# An antibody Fv against a Halorubrum PadR protein

The target is the transcription regulator PadR N-terminal domain-containing protein from Halorubrum.

Target sequence: MSSDSTTPTTDPETHRIRHTDLTMFQIDILAVCARLEASLGEVKGLAIKDGLEDVIGKPVNHGRLYPNLDELATKGLIEKGKIDDRSNSYRVTQEGFRVLDERRDHIARAIDGGA

Starting Fv, numbered sequentially along each chain: VH: EVKLLESGPGLVAPSESLSITCTISGFSLSEFNISWIRQPPGKGLEWLGVIYTGGSAYFNSLFKSRLSITRDNSKSQVFLEMDSLQTDDTAMYYCAKRNLAFGESYWGQGTSVTVSS VL: EIVMTQSPKFMSTSIGDRVNITCKATQNIDDAVTWYQQKPGQSPQALIFLASDRFTGVPARFTGSGSGTDFTLTINNVKSEDLADYFCLQDLEVPYTFGSGTKLEIK

A model of the two together, with the target as the first chain:
């Protein structure tokens, strides 16, 4: 028997990627990519790998990094472009920045939690 | 201003151990990996190893059994230790770091180590 | 472990010339090559990262190219201050490995 009482929601955030839909590694990829973009313009995957290793404190495997970059691109959080036939560039999309902002605000509320 | 400065014993007798300290200023050591490189007189560069921010260290396979790299973030220091030195371990020893986000690479001036009786 | 074969070992050139220095990796390392310059009596200085990106302050006459296994450092319009040893480094994954070096002399 179908429900007779359905309240529609028009909140588009219920259909968007949330920061909690990503692994910590994927959040780190977004943050590192955003930081490098400001400095380098065009960001190569191996630059992201290098920056991630500084953040994570251990080697980042090539075979771990690139599938996660592809997943983030599929989710629309990173845009994958080409530098040449053999190299890709990466940039954080507007949606990717929204997810980063969401994560930052979540942490800030936890730290400041005694309002 | 970022600086790295190596400090070592200068002269070491054969079969003895080497300890070199890399002292860092101008950045937070806790945020960066530090590499060690050496250069025998008149020869090329040899990568020795790296210590990551998390404390894990990785080494050139030729030296792995003789090397230890550790860090003390509170003192802004990284330590290279090498056992069982021989005369062909005579070299200039460098510590280095890089920050590709800013297109930056920093090397210390190096410290000379001579292995001789 | 990845071996970097660098050539030539020695090169003599004239001011204003173009110089090419090559490194070959024993396996695909994508663009994970860093090039260094070491002037006499000095510590190495980084020139190029990720095969083709210049470090801050490096003159535009230094260019890097290649991907996969074959990499080239090109010095355009050689100047007297370019007298140095040059090294490639593969930095895809540890343990990192240097090429054997190229000594550049100016006639």

Every structure and binding effect described here is computed rather than measured.

## The heavy-chain loops

The first mutant combines heavy-chain p.Glu31Asp, p.Gly54Asn and p.Ser105Ala. Glu31 grazes target Asp54, Gly54 shares a backbone hydrogen bond with target Gly57, and Ser105 makes no steady contact. Predicted affinity is far lower than for the starting design, which remains the incumbent. No reliable pose emerges, so contacts cannot apportion the blame.

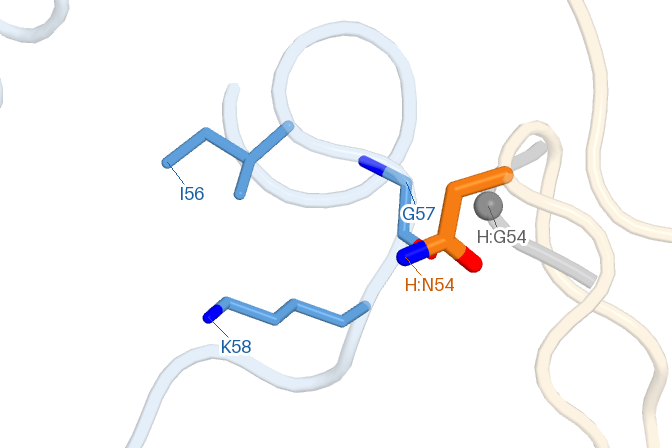
Heavy-chain p.Gly54Asn, with the old residue gray, the new one orange, and target Ile56, Gly57 and Lys58 blue. Each close-up shows one of several predicted models, with close polar atoms joined by dashes; the description keeps to bonds found in a majority of the models.

Heavy-chain p.Arg98Lys alters the CDR-H3 residue that forms a salt bridge with target Asp50. The mutant scores far below the incumbent and cannot be placed with confidence. Since the charge is preserved, lysine's different reach or hydrogen bonding may be responsible.

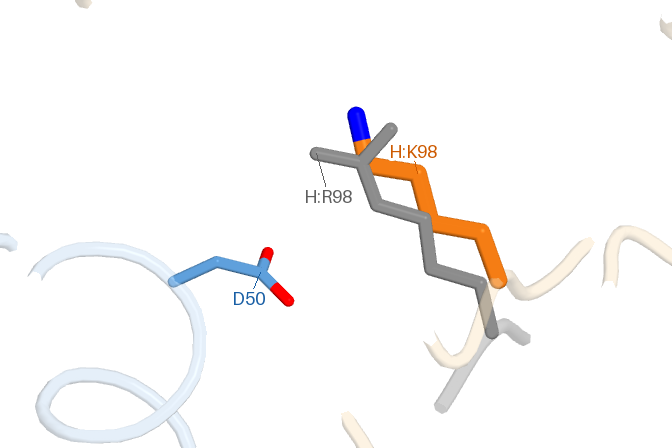
Heavy-chain p.Arg98Lys beside target Asp50.

Next, heavy-chain p.Gly54Asn comes alone, at the backbone contact with target Gly57. It is far inferior by the score, with no dependable pose, so it could account for the first result. Glycine probably allows a CDR-H2 conformation or close approach that asparagine makes costly.

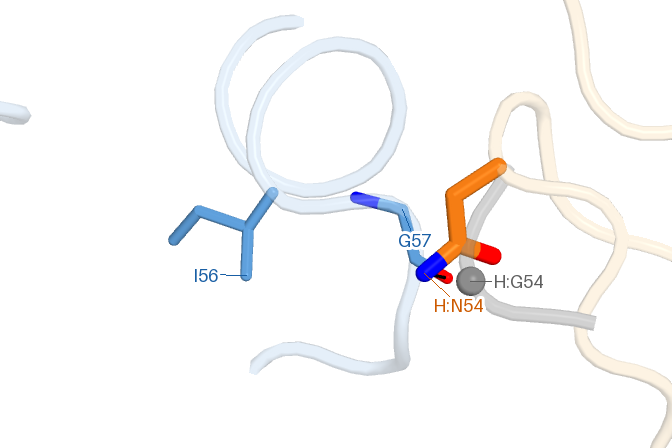
Heavy-chain p.Gly54Asn near target Ile56 and Gly57.

Heavy-chain p.Tyr58Ser and p.Phe102Tyr change a ring resting on target Pro59 and another that brushes target Ser39. Predicted affinity is much lower, and the binding mode is uncertain. Aromatic rings stack well on proline, making the loss of Tyr58 a plausible cause, though neither mutation is isolated.

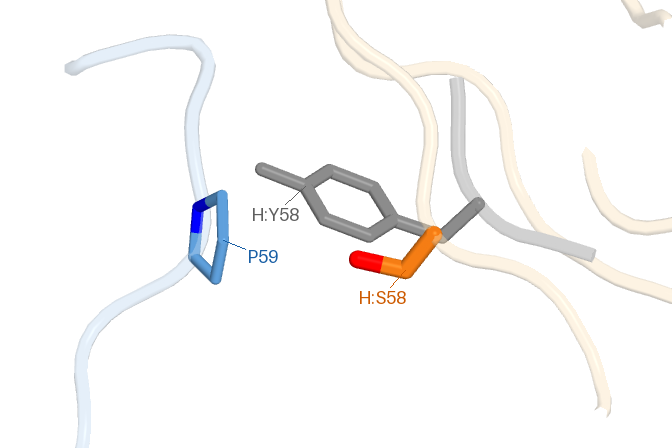
Heavy-chain p.Tyr58Ser opposite target Pro59.

## CDR-L2, CDR-L3 and their heavy-chain neighbors

Light-chain p.Ser52Pro and p.Asp53Gly replace residues that hold target Lys44 by a hydrogen bond and a salt bridge, respectively. The pair scores far below the incumbent, without a trustworthy pose. Neither replacement offers lysine a polar side chain, and both could distort CDR-L2.

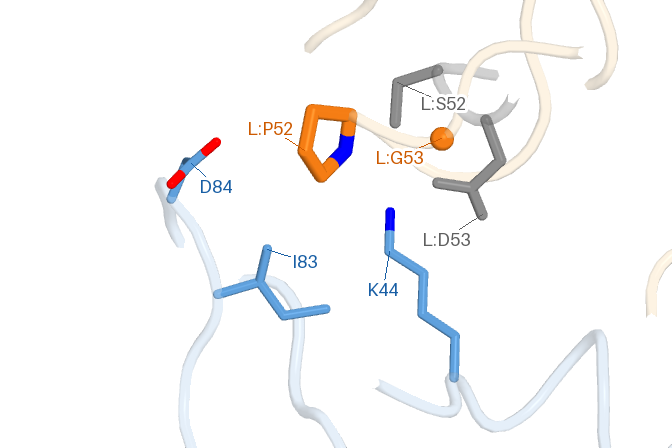
Light-chain p.Ser52Pro and p.Asp53Gly with target Lys44, Ile83 and Asp84.

Heavy-chain p.Asn33Gln and p.Asn99Glu arrive with light-chain p.Glu93Asp. Asn33 hydrogen-bonds to target Asp54, Asn99 has no stable partner, and Glu93 bonds to the backbone of target His62. This mutant is inferior by the score. Gln33 and Asp93 keep those bonds and add contacts, but the pose shifts, and heavy-chain Gly54 and Ala101 lose their backbone bonds to the target. Placing Glu99 near target Asp50 may introduce charge repulsion.

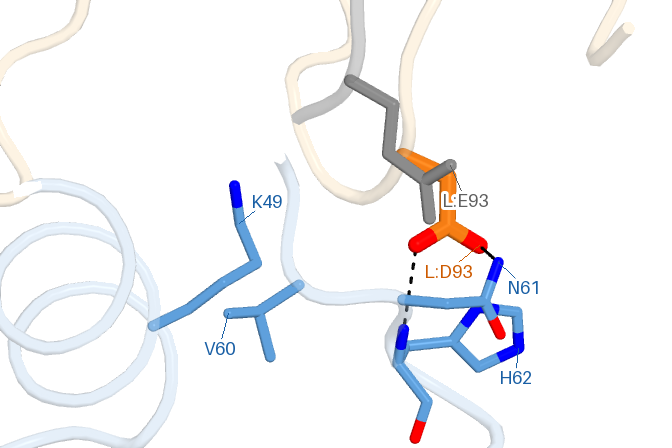
Light-chain p.Glu93Asp among target Lys49, Val60, Asn61 and His62.

Another mutant joins heavy-chain p.Arg98Gln and p.Ala101Pro to light-chain p.Leu50Pro. Arg98 pairs with target Asp50, and the Ala101 backbone bonds to target Ser39. Leu50 lies against target Lys44, Leu46 and Ala47, its backbone bonding to that lysine. Predicted affinity is far lower, with no convincing pose. Proline lacks an amide hydrogen and restricts the backbone, so either proline could be disruptive, as could the lost charge.

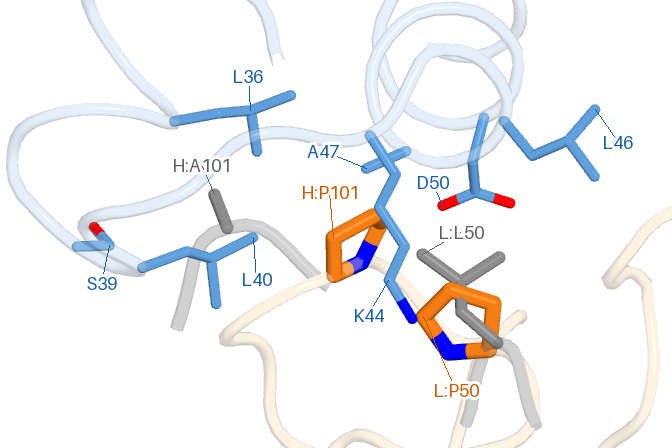
Heavy-chain p.Ala101Pro and light-chain p.Leu50Pro, overlaid on the incumbent's pose near target Ser39, Lys44, Leu46 and Ala47.

Heavy-chain p.Tyr52Trp and p.Ala101Leu enlarge the tyrosine nestled against target Glu53, Gly57, Lys58 and Pro59, and the alanine bonded to target Ser39. The result scores far below the incumbent, and its placement is unresolved. Tryptophan may be too bulky for this site, although leucine could contribute.

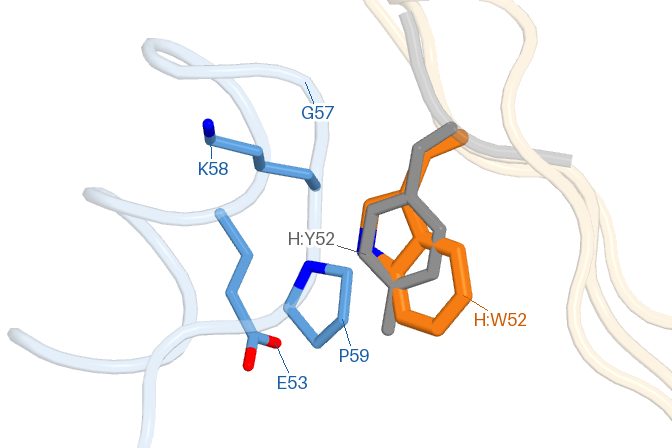
Heavy-chain p.Tyr52Trp against target Glu53, Gly57, Lys58 and Pro59.

## CDR-H2, CDR-H3 and the target helix around Asp50

Heavy-chain p.Ser56Glu and p.Leu100Phe accompany light-chain p.Ser52Asn. Ser56 has no persistent contact, Leu100 leans on target Asp50, and Ser52 hydrogen-bonds to target Lys44. Predicted affinity is higher, and all three mutations pass into the new incumbent. Phe100 and Asn52 preserve their predecessors' contacts, Glu56 just reaches target Lys58, and light-chain Ser67 now meets target Arg86. A broader surface against the helix or attraction to Lys58 might help, but the credit cannot be divided.

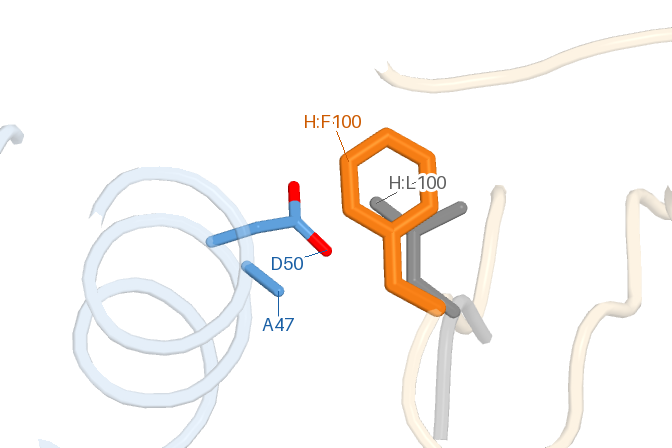
Heavy-chain p.Leu100Phe beside target Ala47 and Asp50.

On this background, heavy-chain p.Gly54Asn again replaces the glycine bonded to target Gly57. It scores below the incumbent. The backbone bond survives and asparagine touches target Gly57 and Lys58, while light-chain Phe49 loses contact with target Leu40. The recurring penalty may therefore reflect strain in accommodating a side chain.

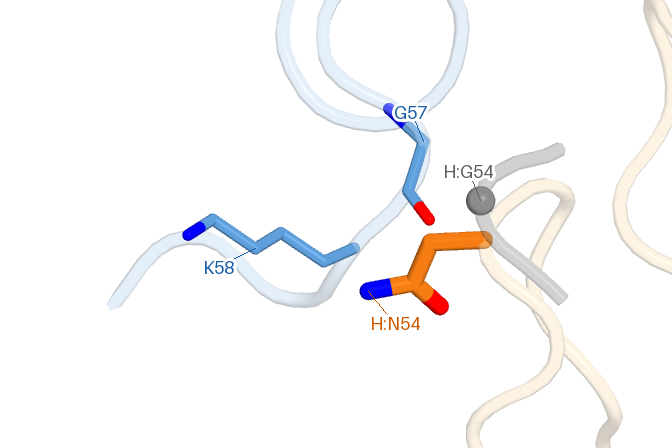
Heavy-chain p.Gly54Asn alongside target Gly57 and Lys58.

Heavy-chain p.Ala101Leu is now combined with light-chain p.Glu93Met and p.Tyr96Phe. Ala101 bonds to target Ser39, Glu93 at this stage only skims target Lys49, Asn61 and His62, and Tyr96 grazes target Glu53. Predicted affinity is lower. Leu101 keeps the backbone bond and adds packing against target Arg35 and Leu36, but Met93, Phe96 and Ser67 of the light chain disengage. Removing polar groups near charged target residues may outweigh the extra packing.

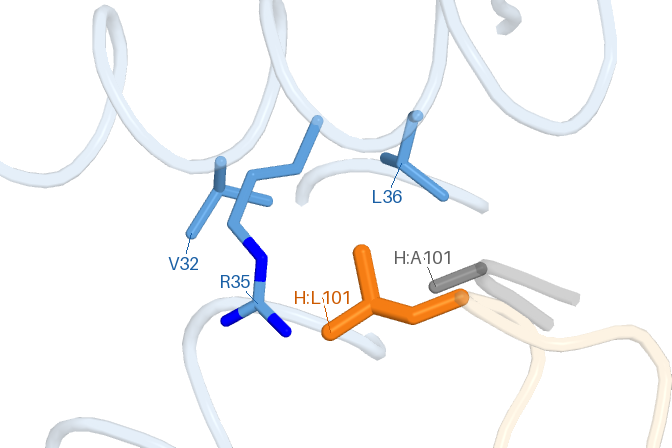
Heavy-chain p.Ala101Leu near target Val32, Arg35 and Leu36.

Heavy-chain p.Arg98Ile and p.Phe100Ile change the residues that pair with and cover target Asp50, while light-chain p.Glu93Asp shortens the loosely engaged glutamate. The mutant scores about level with the incumbent, which stays. Ile98 loses the salt bridge, Ile100 retains its packing, and Asp93 pairs with target Lys49. Heavy-chain Phe102 also settles against target Arg35, Leu36 and Gly51. Gains may offset losses, and Arg98 appears replaceable in this combination despite the earlier lysine result.

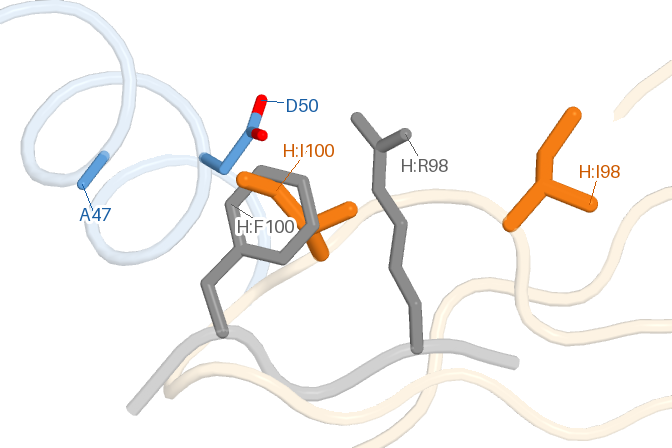
Heavy-chain p.Phe100Ile and p.Arg98Ile facing target Ala47 and Asp50.

## CDR-L3 and CDR-L1 around target His62

Light-chain p.Glu93Asp then comes alone, where glutamate skims target Lys49, Asn61 and His62. Superior by the score, it becomes the incumbent. Aspartate forms a salt bridge with Lys49 and both packs against and hydrogen-bonds to Asn61 and His62. The shorter side chain seems to position its carboxylate better. The gain comes even though heavy-chain Asn33 and Arg98 lose their bonds to target Asp54 and Asp50, and it suggests that companion mutations masked a benefit earlier.

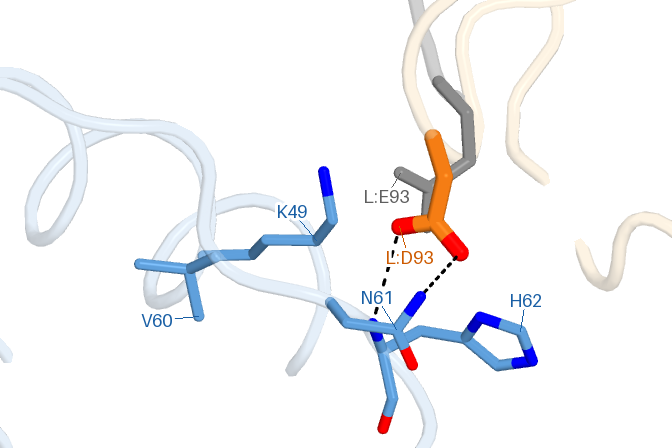
Light-chain p.Glu93Asp with target Lys49, Val60, Asn61 and His62.

Heavy-chain p.Phe102Met and light-chain p.Asp30Leu alter marginal contacts: Phe102 with target Ser39, and Asp30 with target Leu46, His62 and Tyr66. This mutant scores above the incumbent and replaces it. Met102 has no steady contact, whereas Leu30 rests against target Leu46 and Tyr66. Exchanging a charge for a hydrophobic side chain beside this patch is the likelier explanation, though it is not tested alone.

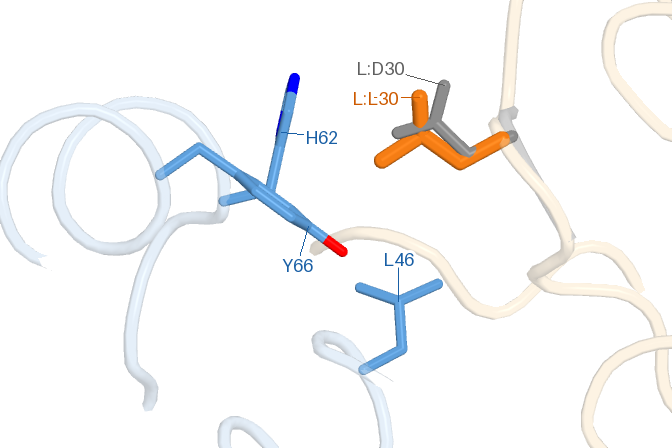
Light-chain p.Asp30Leu beside target Leu46, His62 and Tyr66.

Light-chain p.Leu30Phe, p.Asp53Phe and p.Leu92Tyr introduce aromatic rings. Leu30 contacts target Leu46 and Tyr66, Asp53 pairs with target Lys44, and Leu92 touches target Leu46 and His62 while its backbone bonds to target Lys49. Predicted affinity is far lower. Close packing from positions 30 and 92 onto target Leu46 disappears, Phe53 touches the lysine without balancing its charge, and light-chain Asp93 loses its salt bridge. Heavy-chain Asn33 and Arg98 regain their bonds, apparently without compensating. The rings probably fit poorly where the leucines sat.

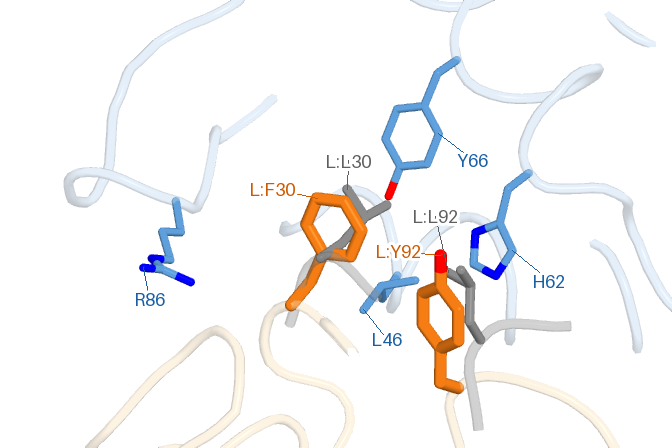
Light-chain p.Leu92Tyr and p.Leu30Phe with target Leu46, His62, Tyr66 and Arg86.

## The interface as a whole

The best design carries heavy-chain p.Ser56Glu, p.Leu100Phe and p.Phe102Met with light-chain p.Asp30Leu, p.Ser52Asn and p.Glu93Asp. Its interface is confidently modelled, and its predicted affinity is far higher than the starting design's.

Final Fv: VH: EVKLLESGPGLVAPSESLSITCTISGFSLSEFNISWIRQPPGKGLEWLGVIYTGGEAYFNSLFKSRLSITRDNSKSQVFLEMDSLQTDDTAMYYCAKRNFAMGESYWGQGTSVTVSS VL: EIVMTQSPKFMSTSIGDRVNITCKATQNILDAVTWYQQKPGQSPQALIFLANDRFTGVPARFTGSGSGTDFTLTINNVKSEDLADYFCLQDLDVPYTFGSGTKLEIK

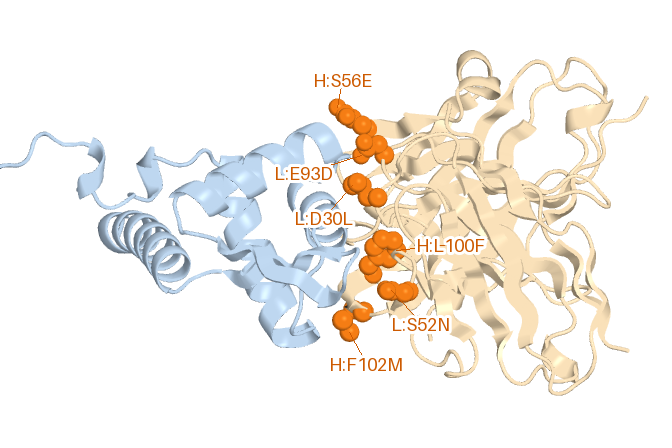
The final complex, with the target pale blue, the binder pale orange and the changed side chains as orange spheres.

In the light chain, the predictions favor a short acid at position 93 for target Lys49, Asn61 and His62, the only gain traced to a single mutation. They also favor surrounding target Lys44 with light-chain Asp31, Asn52 and Asp53, and covering target Leu46 with light-chain leucines at 30, 50 and 92.

In the heavy chain, they favor Tyr52 and Tyr58 around target Pro59, Gly54 against target Gly57, and a hydrophobic residue such as Phe100 over target Asp50. The salt bridge from heavy-chain Arg98 appears dispensable once light-chain Asp93 is present.

The clearest things to avoid are heavy-chain Asn54 and, at least on the starting background, Lys98. Combined mutants also argue, less directly, against prolines in the contact loops, bulkier rings at closely packed positions, and removing the acids that face the target's lysines.